A phenylalanine on a β-strand of Otolin-1 lies at the centre of this binding site, in a hydrophobic patch bordered by an aspartate and a short N-terminal helix. The binder is an 81-residue helical miniprotein. All structures and binding effects described here come from prediction, and none has been measured.

Target sequence: MAIYSWIRTPTVSISGVKGKVGPTGKLGQRGDRGPGGKRGPGGESGDGGLPVCRCGSLVPKAAFSVGITSSYPAEKEPIKFNKVLFNEGGHYNPETGKFICAYPGIYYFSYDITLANKHLAIGLVQNGQYRIKTFDANTGNHDVASGSLVMFLNPEDEVWLEIFFKDQNGLFADAGWSDSLFSGFLIYADTNYLDSLAEDYA

Starting binder: MSAFERAEKMGKRMAKEIKRQGIEMTPIQFIEALGNAGMYELAYKEAKMLKADYEKEGYEEQAKEAQEVVEKYKKKIEAQQ

Computed backbone of the complex, before any changes:
């Protein structure tokens, strides 16, 4: 089954697609898509607005996927994921354990943490405030604790993972096996920001 | 786990979270988000399925939009080779 079918609201896209403009669908409030070329956020400067490498388009792009090679990080500080699998634009800093937002917009974050020997009290933190706090009990086998969140970030917002109870830092990692992973990326940039970029490049 | 299987797992998790949080997003916006994250093969696959769905239901303009996305990610995949 197509993955996009999971995000459809009741008939919003389908109703707007039945051969006519859907006047009530949010993104399908397709009155905005008149001859003016409007079709959802991001303005219509004509350059697409999507991330491209250094191929001659200016498009905001941010994504990372990072792992860790040492178990049992200290509590109440950012967990430093030192194994960089992907770090587009360098927005994740392995030395601080923080993702630093450069482009305002909607971001997706997720983590999959292998735990062993101890319980795991882990949270996703934005600017020092926990957005997710989970406690996962160790059942004697290698378990995986997972969490995810979509959230709006402003420039310079910081996001990281943190252990929030002493000794409940059961994150397990070694160099030769399953990696605990922290990942995140820009889903789409704020439309005001995209419009500002288009104006700057006249 | 292959790069494509990892991308597919991530895409499913993202879709579930978007739905759980009540965030409104069109199928094309979701597919473009996959592409923004560098998951070109997944974006291509999802765009082809979306086009087929629109064609099956007789939505010719929307199928044409989906085809443009199909071609976009086909080119990005080819550029990696």
């Amino acid at each position: 089954m197509a993955i996009y079918s999971w995000i459809r609201t009741p008939t919003v896209s389908i109703s707007g697609v039945k051969g006519k403009v859907g006047p009530t669908g949010k993104l399908g409030q397709r009155g905005d898509r008149g001859p003016g070329g409007k079709r959802g956020p991001g303005g219509e400067s004509g350059d697409g607005g999507l991330p491209v490498c250094r191929c001659g388009s200016l498009v905001p792009k941010a994504a990372f996927s990072v792992g860790i090679t040492s178990s049992y990080p200290a509590e109440k500080e950012p967990i430093k994921f030192n194994k960089v699998l992907f770090n587009e634009g360098g927005h994740y800093n392995p030395e601080t354990g923080k993702f630093i937002c450069a482009y305002p917009g909607i971001y997706y974050f997720s983590y999959d943490i292998t735990l062993a020997n101890k319980h795991l009290a882990i949270g996703l933190v934005q600017n020092g405030q926990y957005r997710i706090k989970t406690f996962d009990a160790n059942t004697g086998n290698h378990d995986v604790a997972s969490g995810s969140l979509v959230m709006f970030l402003n420039p310079e917002d910081e996001v990281w993972l943190e252990i929030f109870f002493k000794d409940q830092n059961g994150l397990f990692a070694d160099a030769g096996w399953s990696d605990s992973l922290f990942s995140g990326f820009l889903i789409y940039a704020d439309t005001n920001y995209l419009d500002s970029l288009a104006e700057d490049y006249a | 786990m292959s790069a494509f299987e990892r991308a597919e797992k991530m895409g499913k998790r993202m879709a579930k979270e978007i739905k759980r949080q009540g965030i409104e997003m069109t199928p094309i916006q979701f597919i473009e988000a996959l592409g923004n994250a560098g998951m070109y093969e997944l974006a291509y696959k999802e765009a082809k399925m979306l086009k087929a769905d629109y064609e099956k239901e007789g939505y010719e303009e929307q199928a044409k939009e989906a085809q443009e996305v199909v071609e976009k990610y086909k080119k990005k995949i080819e550029a990696q080779q």

That phenylalanine, target F185, is covered by binder M10, M14, A37 and M39. Binder helix 1 runs across the target's strands, while helices 1, 2 and 3 gather around target I3, Y4, W6 and I7. Each candidate is built from and compared with the template, meaning the best design so far, and its changes are dropped unless it becomes the new template.

E32P+E46A is far inferior to the starting template by the score. Binder E46, in helix 3, lies against target A2, I3 and Y4 and hydrogen-bonds to the backbone of the latter two, whereas E32 in helix 2 has no lasting contact. The candidate cannot be placed reliably on the target. Alanine cannot make those side-chain bonds and proline may distort helix 2, so either could be responsible.

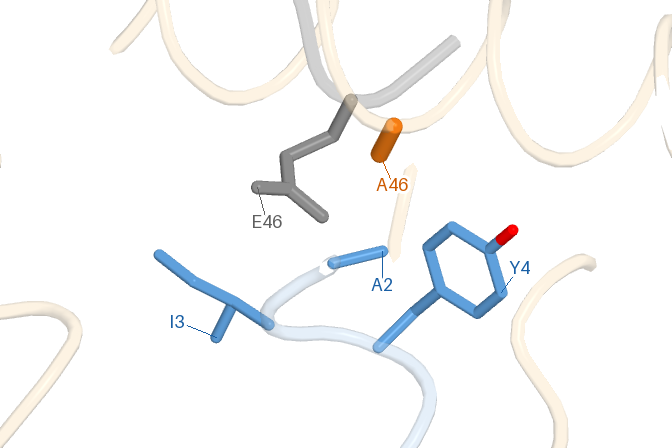
E46A overlaid on the template's pose, with the old side chain gray, the new one orange, and target A2, I3 and Y4 blue. Only one of the repeated predictions is pictured each time, with dashes for its possible hydrogen bonds; the text counts only contacts that most of the models share.

E8I+L50D underperforms in silico. Position 8 in helix 1 only grazes target I3 with either side chain. In helix 3, L50 rests on target Y4, but aspartate merely brushes target R8. The binder shifts, gaining a salt bridge from D53 to target R8 while losing packing on target W6 and I7. Lost hydrophobic contact plausibly outweighs the new charge pair, though the two changes are not separated.

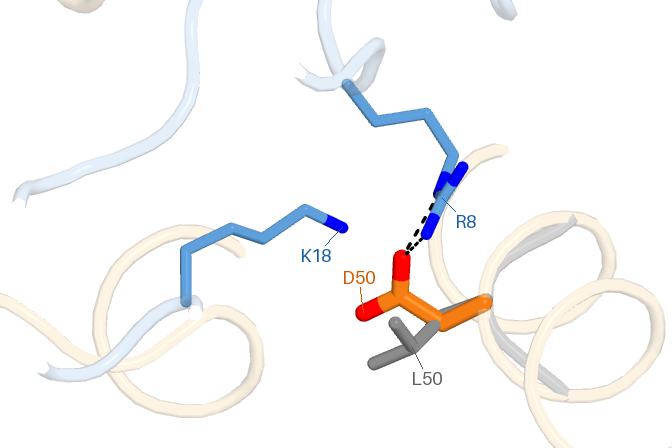
L50D near target R8 and K18, with the old binder overlaid on the new pose.

With R20W+P27T, the candidate is inferior by the score. In the template, R20 in helix 1 skims target S148 and L149, and P27 at the start of helix 2 sits against target Y4. No dependable pose emerges afterwards, so the cost could lie in tryptophan's bulk, the loss of proline, or both.

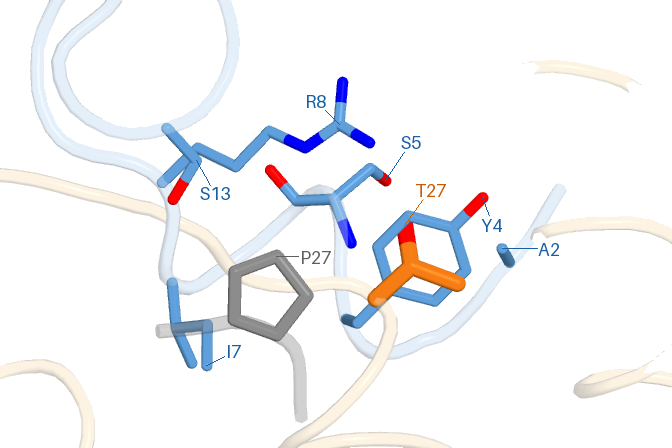
P27T overlaid on the template's pose, near target Y4, I7 and R8.

A33M underperforms by a wide margin in silico. The alanine, in helix 2, packs directly against target I187, and with methionine the binder's placement becomes uncertain. The long side chain probably needs more room than exists between helix and strand.

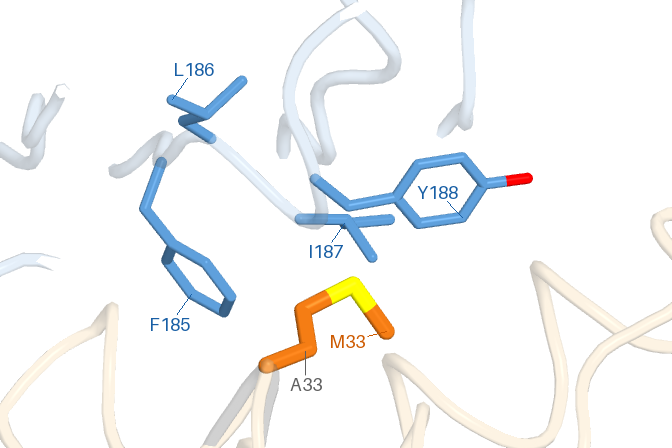
A33M overlaid on the template's pose, beside target F185, L186, I187 and Y188.

A37L+Y59F is also far inferior by the score. A37 in helix 2 touches target F185, while the loop residue Y59 has no consistent target partner. The candidate has no convincing docked arrangement. Leucine may crowd the target's ring, although an effect of Y59F on the binder's fold cannot be excluded.

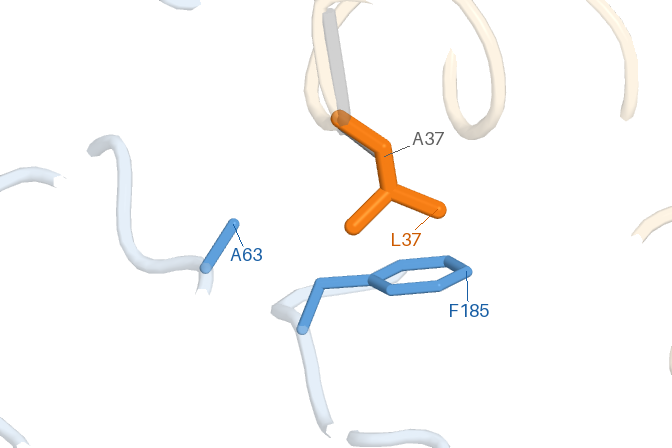
A37L overlaid on the template's pose, next to target A63 and F185.

In silico, R13L underperforms heavily. This helix 1 arginine forms a salt bridge with target D112 and a hydrogen bond to the backbone of target G147. A leucine side chain can supply neither, and the complex is no longer predicted with confidence, suggesting that these polar contacts help position the helix.

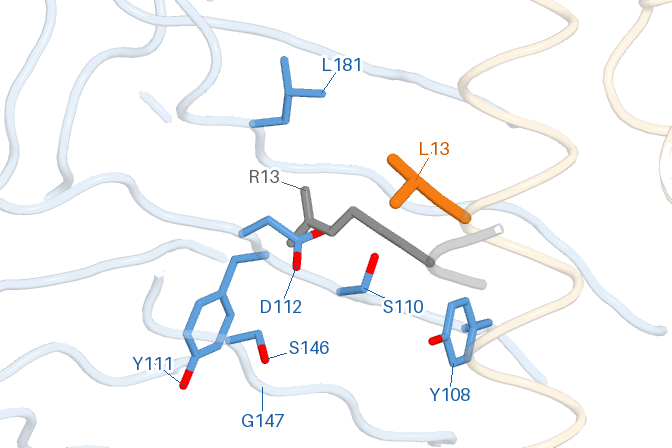
R13L among target Y108, Y111, D112 and G147.

N36S is about level with the template by the score and is not kept. The asparagine, in helix 2, makes only glancing contact with target K61, L186 and I187. Serine hydrogen-bonds to the backbone of target L186, so a small polar substitute appears to fit without offering a net advantage.

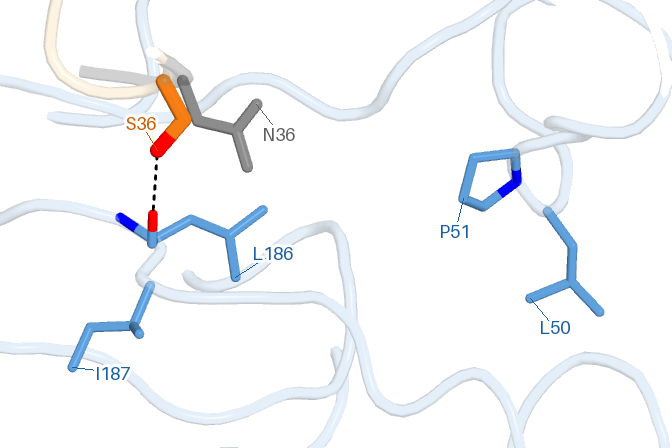
N36S beside target L186 and I187.

The pair E24L+M49L is far inferior by the score. E24, in the loop after helix 1, lightly contacts target T9 and Y188. M49 in helix 3 leans on target A2 and hydrogen-bonds through its backbone to target Y4. Leucine could retain a backbone bond, so altered packing or a greasier loop may be at fault, but there is no reliable pose to distinguish them.

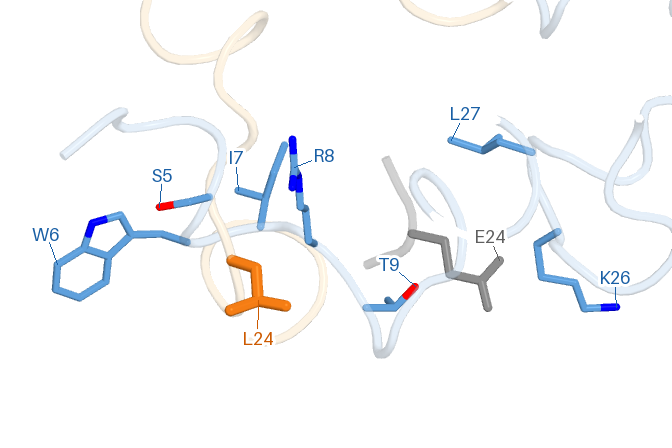
E24L overlaid on the template's pose, near target I7, R8 and T9.

N36F greatly underperforms in silico. The asparagine's light contacts with target K61, L186 and I187 give way to an ill-defined complex. Since serine is tolerated here, the ring is probably too large or too nonpolar for this spot beside the target's backbone.

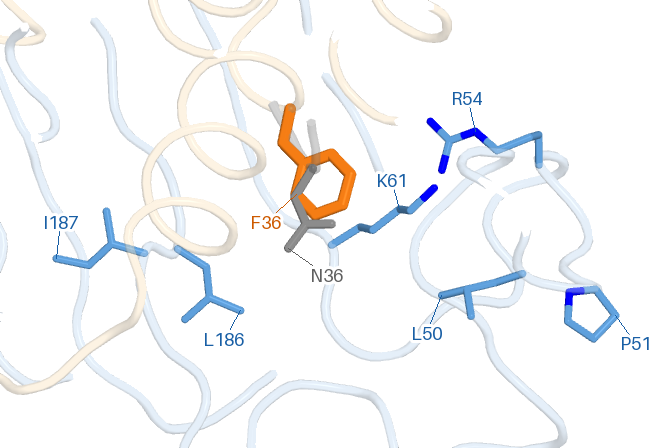
N36F with target K61, L186 and I187.

G11A+Q62K outperforms the template in silico, and both changes are carried forward. Position 11 in helix 1 grazes target I3 before and after, and position 62 in helix 4 has no persistent contact in either form. Elsewhere, binder Q29 gains packing on target Y188. The local contacts do not explain the gain. Alanine may steady the helix better than glycine, but neither change is tested alone.

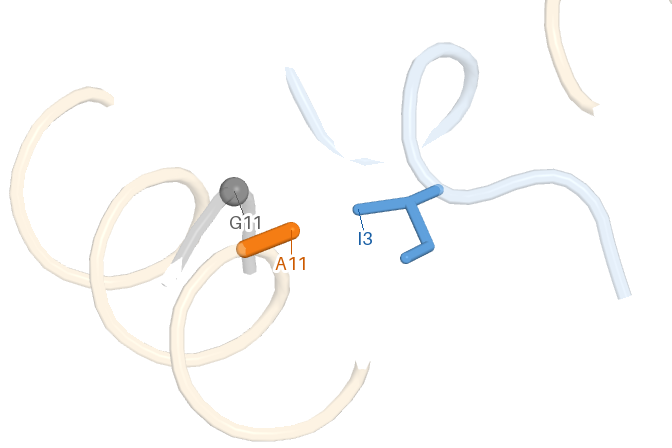
G11A next to target I3.

P27A is inferior to this new template by the score. Alanine still meets target Y4, but the binder moves. Its A11 and M39 gain packing on target I3 and F185 respectively, while its loop residues E24 and M25 lose packing on target R8, P10 and I7. Proline's rigidity may help hold the preceding loop against the target.

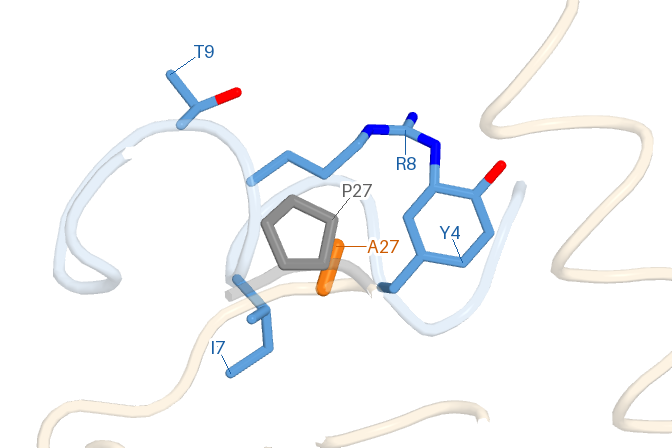
P27A with target Y4, I7, R8 and T9.

A33V is far superior by the score and joins the template. Where alanine reaches only target I187, valine contacts both F185 and I187. Binder M10 also gains target S65 and F86, and I18 gains target I187. In exchange, binder Q21 and N36 lose hydrogen bonds to the target backbone, and L42 leaves target I3. Together with A33M, this suggests a shallow hydrophobic space that a short branched side chain fills and a long one overruns.

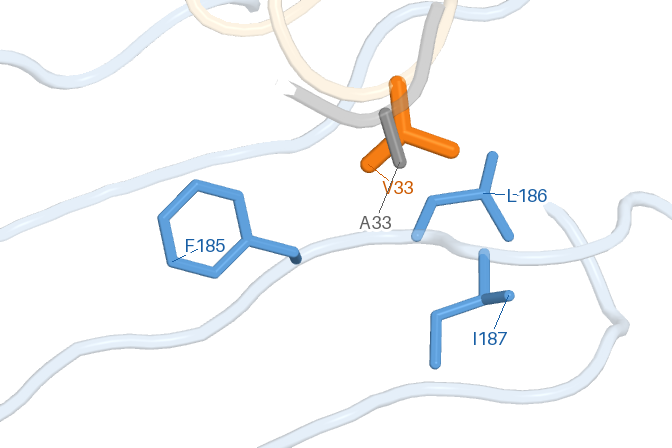
A33V beside target F185, L186 and I187.

R13F+P27I underperforms severely in silico. The template's R13 pairs with target D112 and bonds to the backbone of target Y111 and G147, while P27 rests on target Y4. The candidate yields no trustworthy pose. Both positions have already responded poorly to single changes, so lost polar bonds and lost rigidity may each contribute.

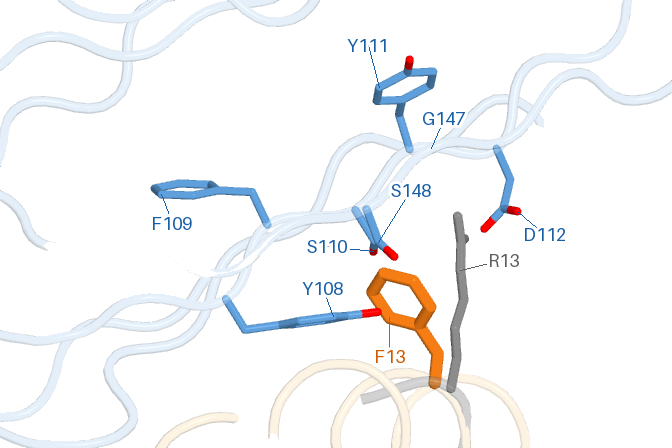
R13F overlaid on the template's pose, near target Y111, D112 and G147.

By the score, F30W is far inferior. F30 in helix 2 nestles among target I3, Y4 and I7, and with tryptophan the binding geometry is unresolved. The larger indole probably cannot fit the space that the phenyl ring occupies against the target's helix.

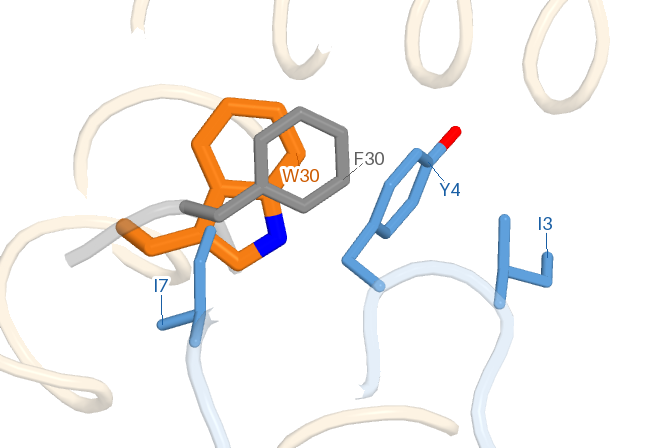
F30W among target I3, Y4 and I7.

Q29W+G38D underperforms sharply in silico. Q29 in helix 2 both packs against and hydrogen-bonds to target Y188, and the loop residue G38 just reaches target E88. The candidate has no well-defined pose. Tryptophan may disrupt the tyrosine contact, while aspartate may strain the loop or repel the glutamate, and these effects cannot be told apart.

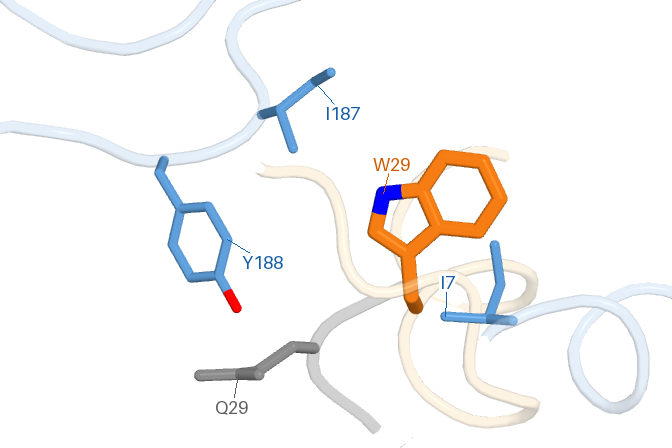
Q29W overlaid on the template's pose, beside target I7, I187 and Y188.

R6A proves far inferior by the score. The arginine, early in helix 1, lies against target L85, whereas alanine keeps no regular contact. Binder L42 regains target I3, but Q29 loses its hydrogen bond to target Y188 and N36 its packing on target K61. The long side chain may help seat the binder in a way that affects distant contacts.

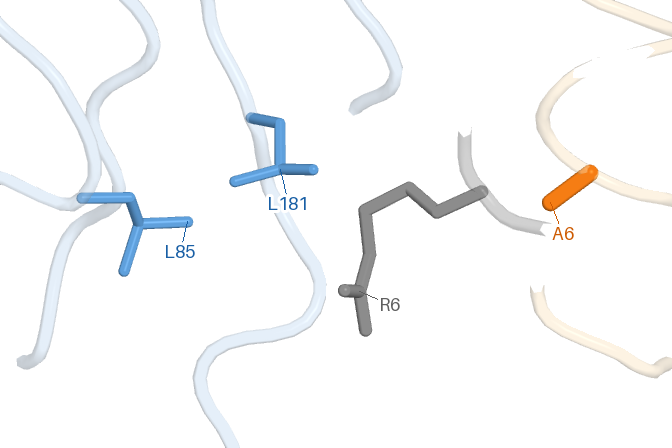
R6A near target L85 and L181.

With N36D, the candidate underperforms by a large margin in silico. Both side chains lie against target K61, where a negative charge might seem welcome. Binder M10 trades target S65 and F86 for S183, and R13 loses its bond to the backbone of target Y111, although R6 and E17 gain packing on target L181 and V150. The local contact does not explain the result. The cost of partly burying a charge is one possibility.

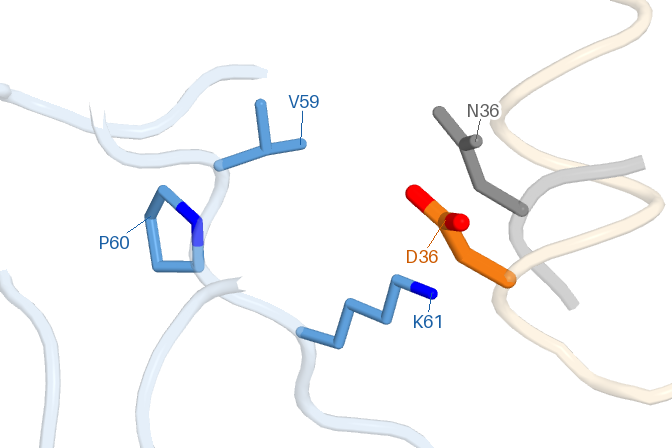
N36D with target V59, P60 and K61.

The best design overall carries G11A+A33V+Q62K. It is far superior to the start by the score, and its interface is predicted with confidence.

Final binder: MSAFERAEKMAKRMAKEIKRQGIEMTPIQFIEVLGNAGMYELAYKEAKMLKADYEKEGYEEKAKEAQEVVEKYKKKIEAQQ

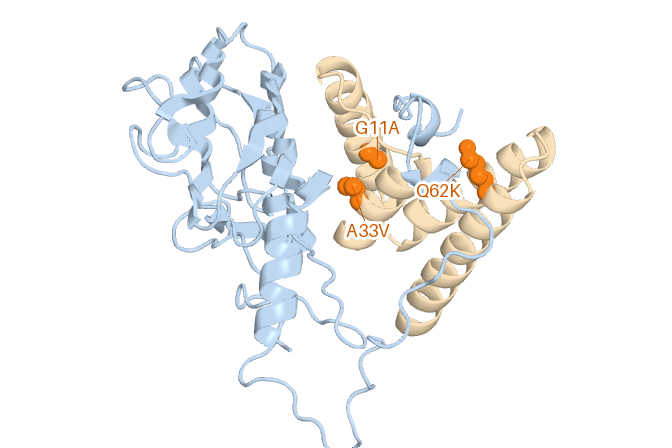
The whole final complex, with the target pale blue, the binder pale orange and the side chains that differ from the start as orange spheres.

The predictions favor a closely fitted hydrophobic surface over target F185 and I187, formed by binder M10, M14, I18, M25, V33, A37 and M39, with valine preferred to alanine or methionine at 33. At the target's N-terminal helix they favor phenylalanine at binder position 30 and proline at 27. Binder E46, M49 and L50 add packing and hydrogen bonds there, though each is changed only as part of a pair.

Around this core, the modelled interface calls for arginine at 13 to meet target D112 and the nearby backbone, a long side chain such as arginine at 6 to reach target L85, and a small, neutral polar residue at 36. The changes to avoid, according to the predictions, are oversized side chains at 30 or 33, an aromatic ring or negative charge at 36, and the loss of R6, R13 or P27.